Client: My target is ADP-ribosylation/crystallin J1 from Weeksellaceae, possibly a single domain of it: MKTITLYRPVGEKEMILIIENNYKKFPPRLEWQPIFYPVLNVDYASEIAEKWNTRDEAGNYLGFVTEFEVLEEIVNKYPAQNVGARNHNELWVPSEEMDTFNQAIV

The starting design is an 85-residue minibinder: RPDPDDPADIRFEAHIADNSDQALRALIRILRAIAERDAVEVEYRDGRVDIEAGNIRLVVEIDGDDNVSPEARDEFRRFLEELNQ

Here is the predicted structure of the unmutated complex.
């Protein structure tokens, strides 16, 4: 079964929830957060964590880069979106599809 | 260390720009959450602390960091001693 490796920069609160779910799934999005943004390369995730999470007082200046594999058939539902530099590639997963996305993490 | 019969699906690496009182206290919360599920190993070396927790490894400078108050440094050390008991 084929998988794609994805990354996501997260702050303290989200990381605690991931730990509390035994490293198996990401928490649901907040009501005002309609899109979940995994990214396609570790350098981009690290850049986000270093520029945003480690500068965010509300997250106590902690950043974490998460790494996980997702079933390729699920990843293929979300065409990669480039949002800047050549490696700024991410997926746009609607919040209402988070349960299905989480179930595809292996 | 995660249970080898139920390995972590989501792995992670910590990123900390600078040590600060706020960041150290938040790190205590993270390490406490990990410690409820995995072993946390702490080793003191030359004014530094090496921490292995779950699937991460951290090095924290304790001595000589002007960005951290003595109070926060003492709080962090007491927490690490609690973990080693």
């Amino acid at each position: 079964m084929k998988t794609i490796t994805l990354y996501r920069p997260v702050g303290e609160k989200e990381m605690i929830l991931i730990i509390e779910n035994n490293y198996k799934k990401f928490p649901p999005r907040l009501e005002w957060q309609p899109i979940f943004y995994p990214v396609l390369n570790v350098d981009y995730a690290s850049e986000i964590a270093e520029k945003w999470n480690t500068r965010d007082e509300a997250g106590n200046y902690l950043g974490f880069v998460t790494e996980f594999e997702v079933l390729e058939e699920i990843v293929n539902k979300y065409p990669a979106q480039n949002v800047g530099a050549r490696n700024h590639n991410e997926l746009w997963v609607p919040s209402e599809e988070m349960d299905t996305f989480n179930q595809a993490i292996v | 260390r995660p249970d080898p019969d139920d390995p972590a699906d989501i792995r992670f690496e910590a990123h900390i720009a600078d040590n600060s009182d706020q960041a150290l206290r938040a790190l205590i919360r993270i390490l406490r959450a990990i410690a409820e599920r995995d072993a946390v190993e702490v080793e003191y070396r030359d004014g530094r602390v090496d921490i292995e927790a779950g699937n991460i490894r951290l090095v924290v400078e304790i001595d000589g960091d002007d960005n951290v108050s003595p109070e926060a440094r003492d709080e962090f050390r007491r927490f690490l001693e609690e973990l080693n008991q």

How does it sit?

Consultant: Every structure and binding outcome here is computed, with nothing measured. The binder's first strand pairs with the target strand running from Gly63 to Glu67. Just before it, binder Ile10 nestles among target Ile18, Tyr23, Phe26 and Ile105. The binder's first helix covers target Met15, Ile19, Leu62 and Phe64. Each step edits the parent sequence, the best binder so far.

Client: What comes of Ile10→Gln, Ala14→His and Ala26→Tyr?

Consultant: They are predicted to be strongly deleterious, and no reliable pose emerges. Glutamine may be too polar for Ile10's hydrophobic pocket. The larger rings could also crowd target Phe64, beside strand position 14, and Leu62, beside helix position 26.

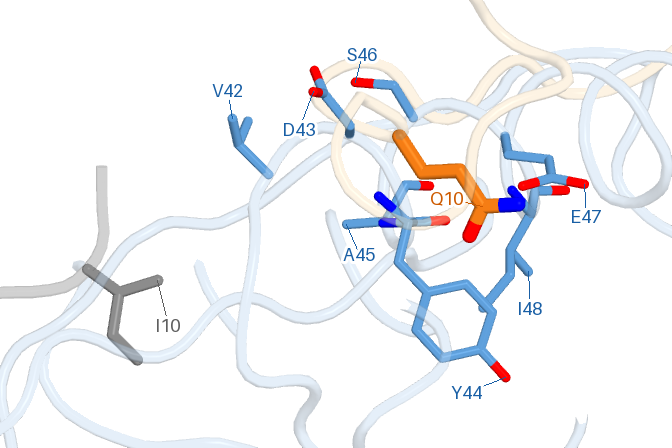
Ile10→Gln overlaid on the parent's pose, with target Val42 to Ile48; close-ups show old side chains gray, new ones orange and target residues blue. Dashes in these pictures mark polar contacts in a single prediction; the text follows the consensus of the predictions, so the two can differ.

Client: And Ala8→Gln in the opening loop, with Ala14→Leu and Ala17→Val in the strand?

Consultant: The set is predicted to be neutral, so the parent sequence stays. Leu14 rests on target Phe64 as alanine does. Gln8 gives up target Tyr23 and only grazes Val106, while Val17 loses target Thr54. New packing by binder Phe12 and Asn55 may offset those losses.

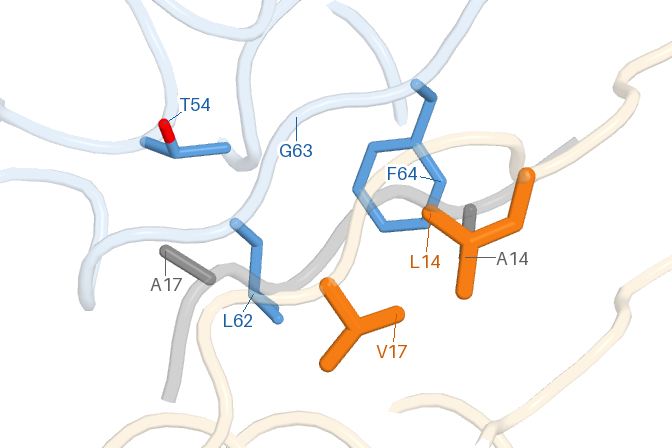
Ala14→Leu and Ala17→Val, with target Thr54, Leu62 and Phe64.

Client: What about Pro7→Val, Phe12→Glu, Ala33→Gly and Asp38→Glu?

Consultant: Expect a weaker binder. Strand residue Phe12 lies against target Met15, Tyr23, Phe64 and Thr66, a largely nonpolar patch ill suited to a charge, and glutamate makes no lasting contact. The loop edits at 7 and 38 lose hydrogen bonds to target Lys24 and Tyr23, and glycine may loosen the helix.

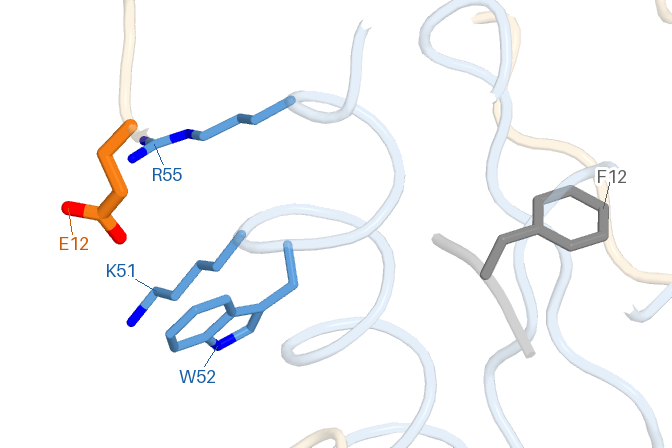
Phe12→Glu, with the old binder overlaid on the new pose and target Lys51, Trp52 and Arg55 drawn.

Client: Suppose we take Asp6→Ala, Arg11→Ala, Glu13→Gln and Ile34→Phe.

Consultant: That is predicted to be deleterious. Strand positions 11 and 13 keep their backbone hydrogen bonds, but the alanines erase salt bridges: from 11 to target Glu67 and Glu69, and from loop position 6 to target Lys24. Phe34 on the helix reaches target Tyr23 as well as Ile19, apparently too little compensation.

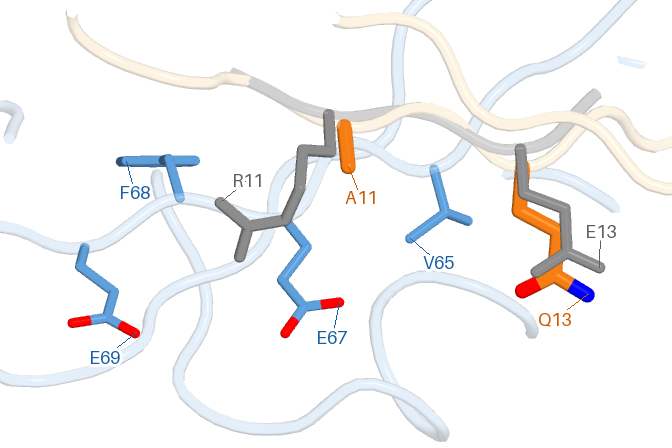
Arg11→Ala and Glu13→Gln, with target Val65, Glu67 and Glu69.

Client: How do Asp6→Ser, Asp9→Glu, Ile10→Val and Ile34→Tyr fare?

Consultant: A much weaker binder is expected, with no dependable placement. Valine may underfill Ile10's pocket, and both loop aspartates that pair with target Lys24 change. With a bulkier residue also facing target Ile19, the cause cannot be isolated.

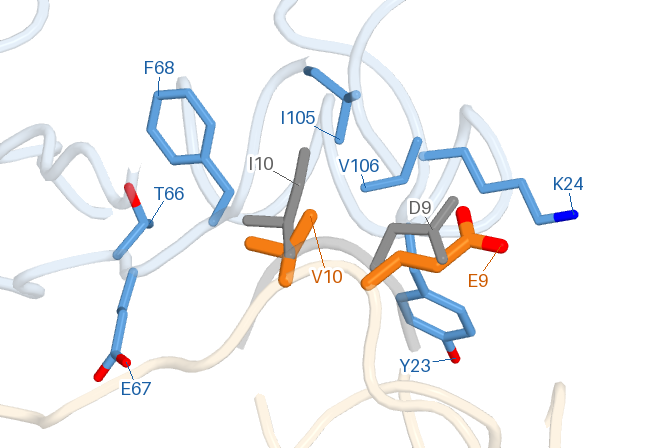
Ile10→Val and Asp9→Glu, with target Tyr23, Lys24, Thr66 and Ile105.

Client: Then His15→Gln, Ala26→His and Arg37→Tyr?

Consultant: The prediction is deleterious. Gln15 keeps the strand pairing but drops the hydrogen bond to target Glu50. His26 bonds to target Glu12 and Asn60, while binder Gln22 loses Asn60. On the helix, Arg37 donates hydrogen bonds to target Asn22 and the backbone of Ile19 and Glu20; tyrosine replaces none of them.

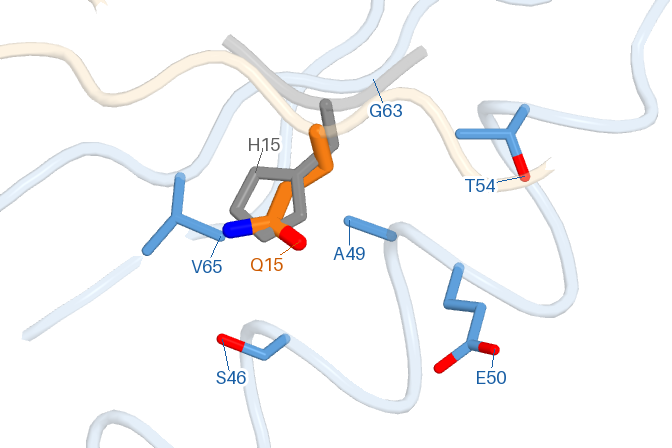
His15→Gln, with target Ser46, Ala49, Glu50 and Val65.

Client: What do Ala8→Leu, Asp9→Pro, Phe12→Pro and Gln22→Arg do?

Consultant: They are predicted to be beneficial, and all four enter the parent sequence. Leu8 and Pro9 lie against target Tyr23, Pro12 retains target Met15 and Tyr23, and Arg22 on the helix leans on target Tyr61. Several polar contacts vanish, including the salt bridges to target Lys24, so contacts do not explain the gain. Perhaps the prolines stiffen this stretch in a shape that fits.

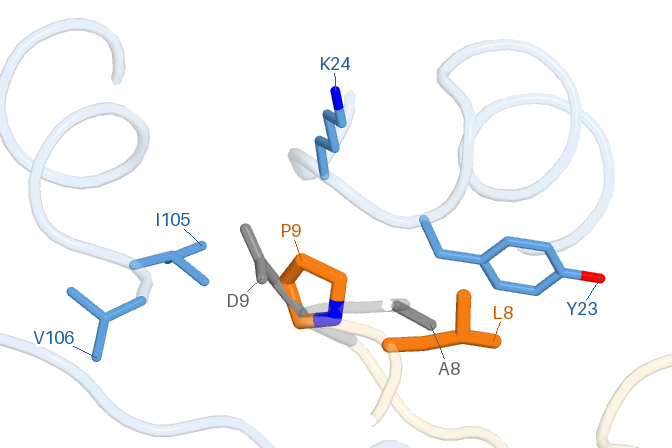
Asp9→Pro and Ala8→Leu, with target Tyr23 and Lys24.

Client: From there, what about Leu8→Trp, Ile10→Leu, Arg11→Glu and Ala14→Leu?

Consultant: This variant is expected to bind more weakly. Trp8 adds target Asn22, Leu10 keeps the pocket and adds target Phe68, and Leu14 adds target Leu62. However, Glu11 trades Arg11's salt bridges for a negative charge beside target Glu67. That repulsion plausibly outweighs the extra packing.

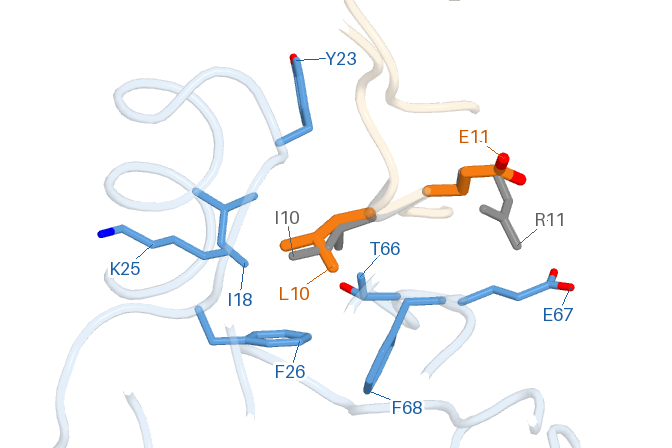
Ile10→Leu and Arg11→Glu, with target Ile18, Phe26, Glu67 and Phe68.

Client: And Arg11→Phe and Glu13→Asn in the strand, with Ala23→Ser and Ala26→Gln in the helix?

Consultant: Together they are predicted to be highly deleterious, leaving the pose uncertain. Phenylalanine cannot pair with the target glutamates as Arg11 does, and glutamine may fit poorly against target Glu12 and Leu62. The parts played by Asn13 and Ser23 are unclear.

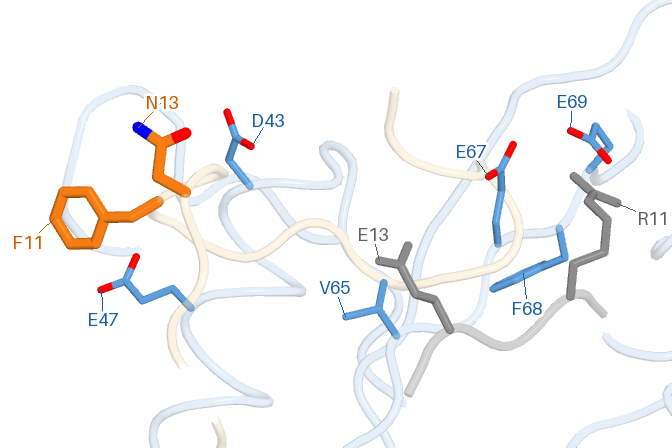
Arg11→Phe and Glu13→Asn overlaid on the parent's pose, with target Val65, Glu67 and Glu69.

Client: What happens with Glu13→Lys, Ile16→Glu and Leu27→Val?

Consultant: Predicted binding is far weaker, again without a trustworthy pose. Ile16 in the strand and Leu27 in the helix both touch target Leu62, so charging one and shortening the other may undo that hydrophobic contact. Lys13 reverses a charge too, which confounds the picture.

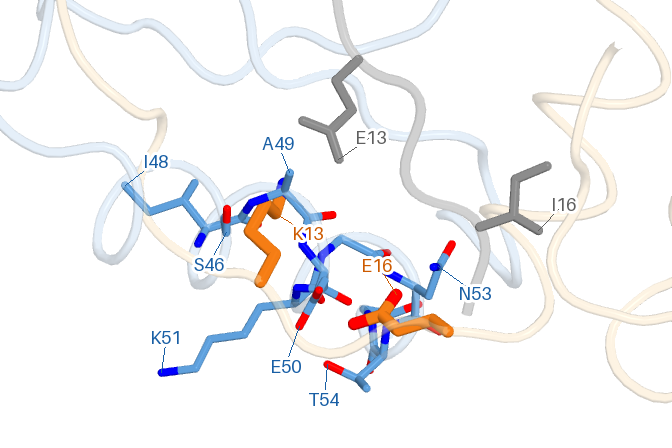
Glu13→Lys and Ile16→Glu overlaid on the parent's pose, with target Ser46, Ala49 and Glu50.

Client: Take Ile10→Tyr, Ser20→Asp, Arg29→Leu and Ala33→Pro.

Consultant: These are predicted to be severely deleterious, and the binder finds no convincing position. Tyrosine may overfill the pocket, Leu29 cannot form a salt bridge with target Glu12, and proline could kink the helix near target Ile19. Ser20, in a loop, has no stable target contact to lose.

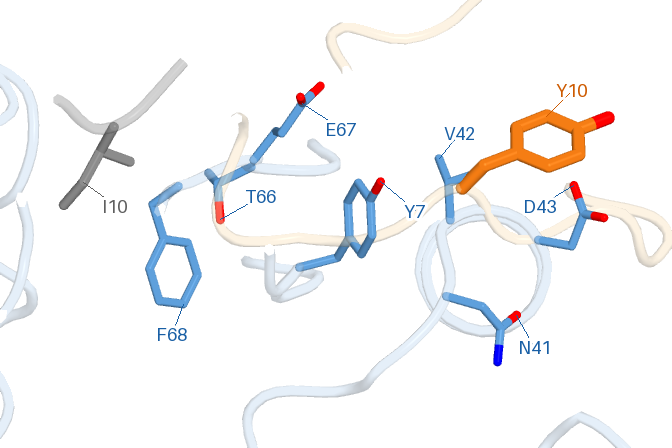
Ile10→Tyr overlaid on the parent's pose, with target Tyr7, Thr66 and Phe68.

Client: How about Pro12→Gln, Glu13→Arg, Arg29→Asp and Arg37→Val?

Consultant: Expect a much weaker binder. Arg13 gains a salt bridge to target Glu67, but Gln12 leaves target Met15 and Tyr23. On the helix, Asp29 faces target Glu12 with a like charge, and Val37 loses the hydrogen bonds to target Ile19 and Asn22. One new ion pair seems unable to repay all that.

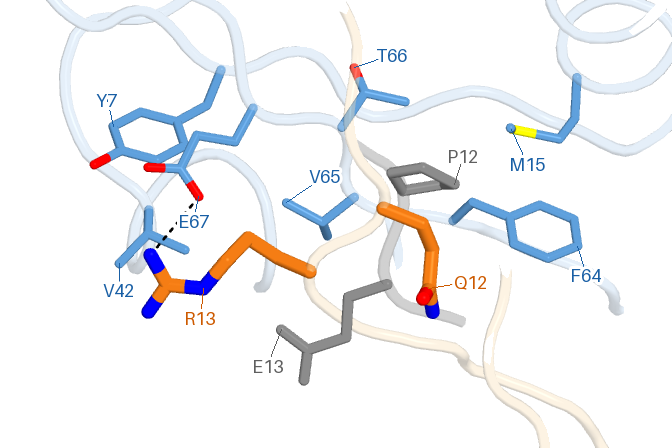
Glu13→Arg and Pro12→Gln, with target Met15, Val65 and Glu67.

Client: What of Glu13→Leu, Ala14→Val and Ala23→Ser?

Consultant: A much stronger binder is expected, and this becomes the parent sequence. Leu13 keeps its backbone bond to target Val65 and packs against Glu67, removing a negative charge near that acid. Val14, a good strand former, moves from target Phe64 to Val65, adding a backbone hydrogen bond. Binder His15 now meets target Phe64 and binder Ile16 meets target Ser46, suggesting that the strand shifts register.

Ser23 settles against target Tyr61 and Leu62. It also appears in an earlier, much weaker prediction, so context seems to matter, and no single edit earns the credit.

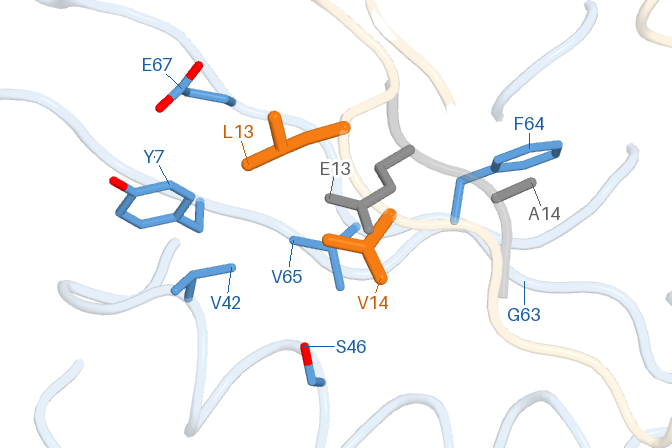
Glu13→Leu and Ala14→Val, with target Phe64, Val65 and Glu67.

Client: And Val14→Pro, His15→Leu and Arg37→Asp?

Consultant: The predicted effect is strongly deleterious. Proline has no amide hydrogen to donate, and position 14 loses both its bond and its packing with target Val65. Asp37 loses Arg37's contacts around target Ile19 and Glu20. Leu15 adds target Leu62 to Phe64, apparently not enough.

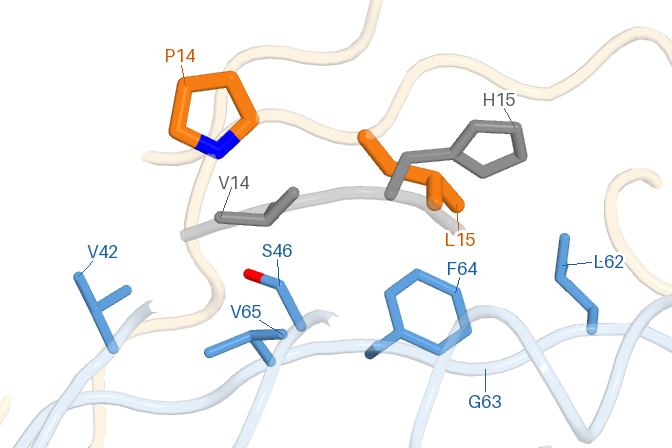
His15→Leu and Val14→Pro, with target Leu62, Phe64 and Val65.

Client: What follows from Ser23→Val, Ala26→Lys, Ala33→Val and Leu58→Asp?

Consultant: Binding is expected to be far weaker. Lys26 gains a salt bridge to target Glu12 and Val33 keeps target Ile19, but Val23 only brushes target Tyr61 and Leu62. Asp58, in the fourth strand, abandons target Phe64 and may destabilize the binder's hydrophobic core. Binder Asp18 also loses its backbone pairing with target Tyr61.

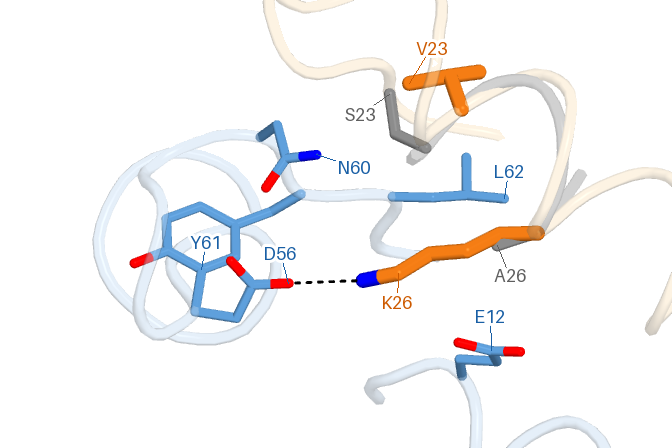
Ala26→Lys and Ser23→Val, with target Glu12, Tyr61 and Leu62.

Client: And Pro2→Leu, His15→Leu and Asp46→Pro?

Consultant: They are predicted to be deleterious. Leu15 again touches target Leu62 and Phe64, yet binder Pro12 and Leu27 lose Phe64, and binder Ser23 loses Leu62. Leucine may displace its neighbours, though the loop edits at 2 and 46, which make no lasting target contact, could act through the fold.

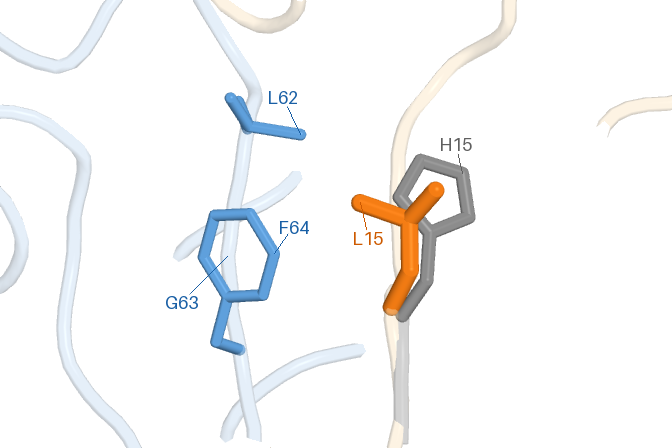
His15→Leu, with target Leu62, Gly63 and Phe64.

Client: Which design comes out best?

Consultant: The one carrying Ala8→Leu, Asp9→Pro, Phe12→Pro, Glu13→Leu, Ala14→Val, Gln22→Arg and Ala23→Ser. It has a confidently modelled interface and is expected to bind far more strongly than the start: RPDPDDPLPIRPLVHIADNSDRSLRALIRILRAIAERDAVEVEYRDGRVDIEAGNIRLVVEIDGDDNVSPEARDEFRRFLEELNQ

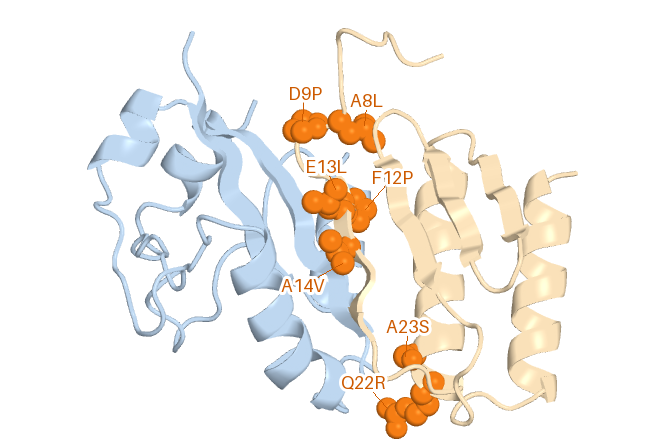
The whole final complex, target pale blue and binder pale orange, with side chains that differ from the start as orange spheres.

Client: So what does this target want?

Consultant: The predictions favor a binder strand paired with the target from Tyr61 to Glu67, with nonpolar Leu13, Val14 and Ile16 along it. They favor Ile10 in the pocket by target Ile18 and Phe26, and Leu8 and Pro9 over target Tyr23. Binder Pro12, His15, Leu27, Ile30 and Leu58 enclose target Phe64, while small side chains at 23 and 26 fit against target Leu62.

Arginines suit the polar rim: binder Arg11 for target Glu67 and Glu69, Arg22 for target Glu57, Arg29 for target Glu12, and Arg37 for the backbone at target Ile19.

Since the edits come in groups, the warnings are inferences. The predictions disfavor acids at binder positions 11, 29 and 37, charges at the packing positions 12, 16 and 58, proline at 14 or 33, and a polar, smaller or aromatic replacement for Ile10.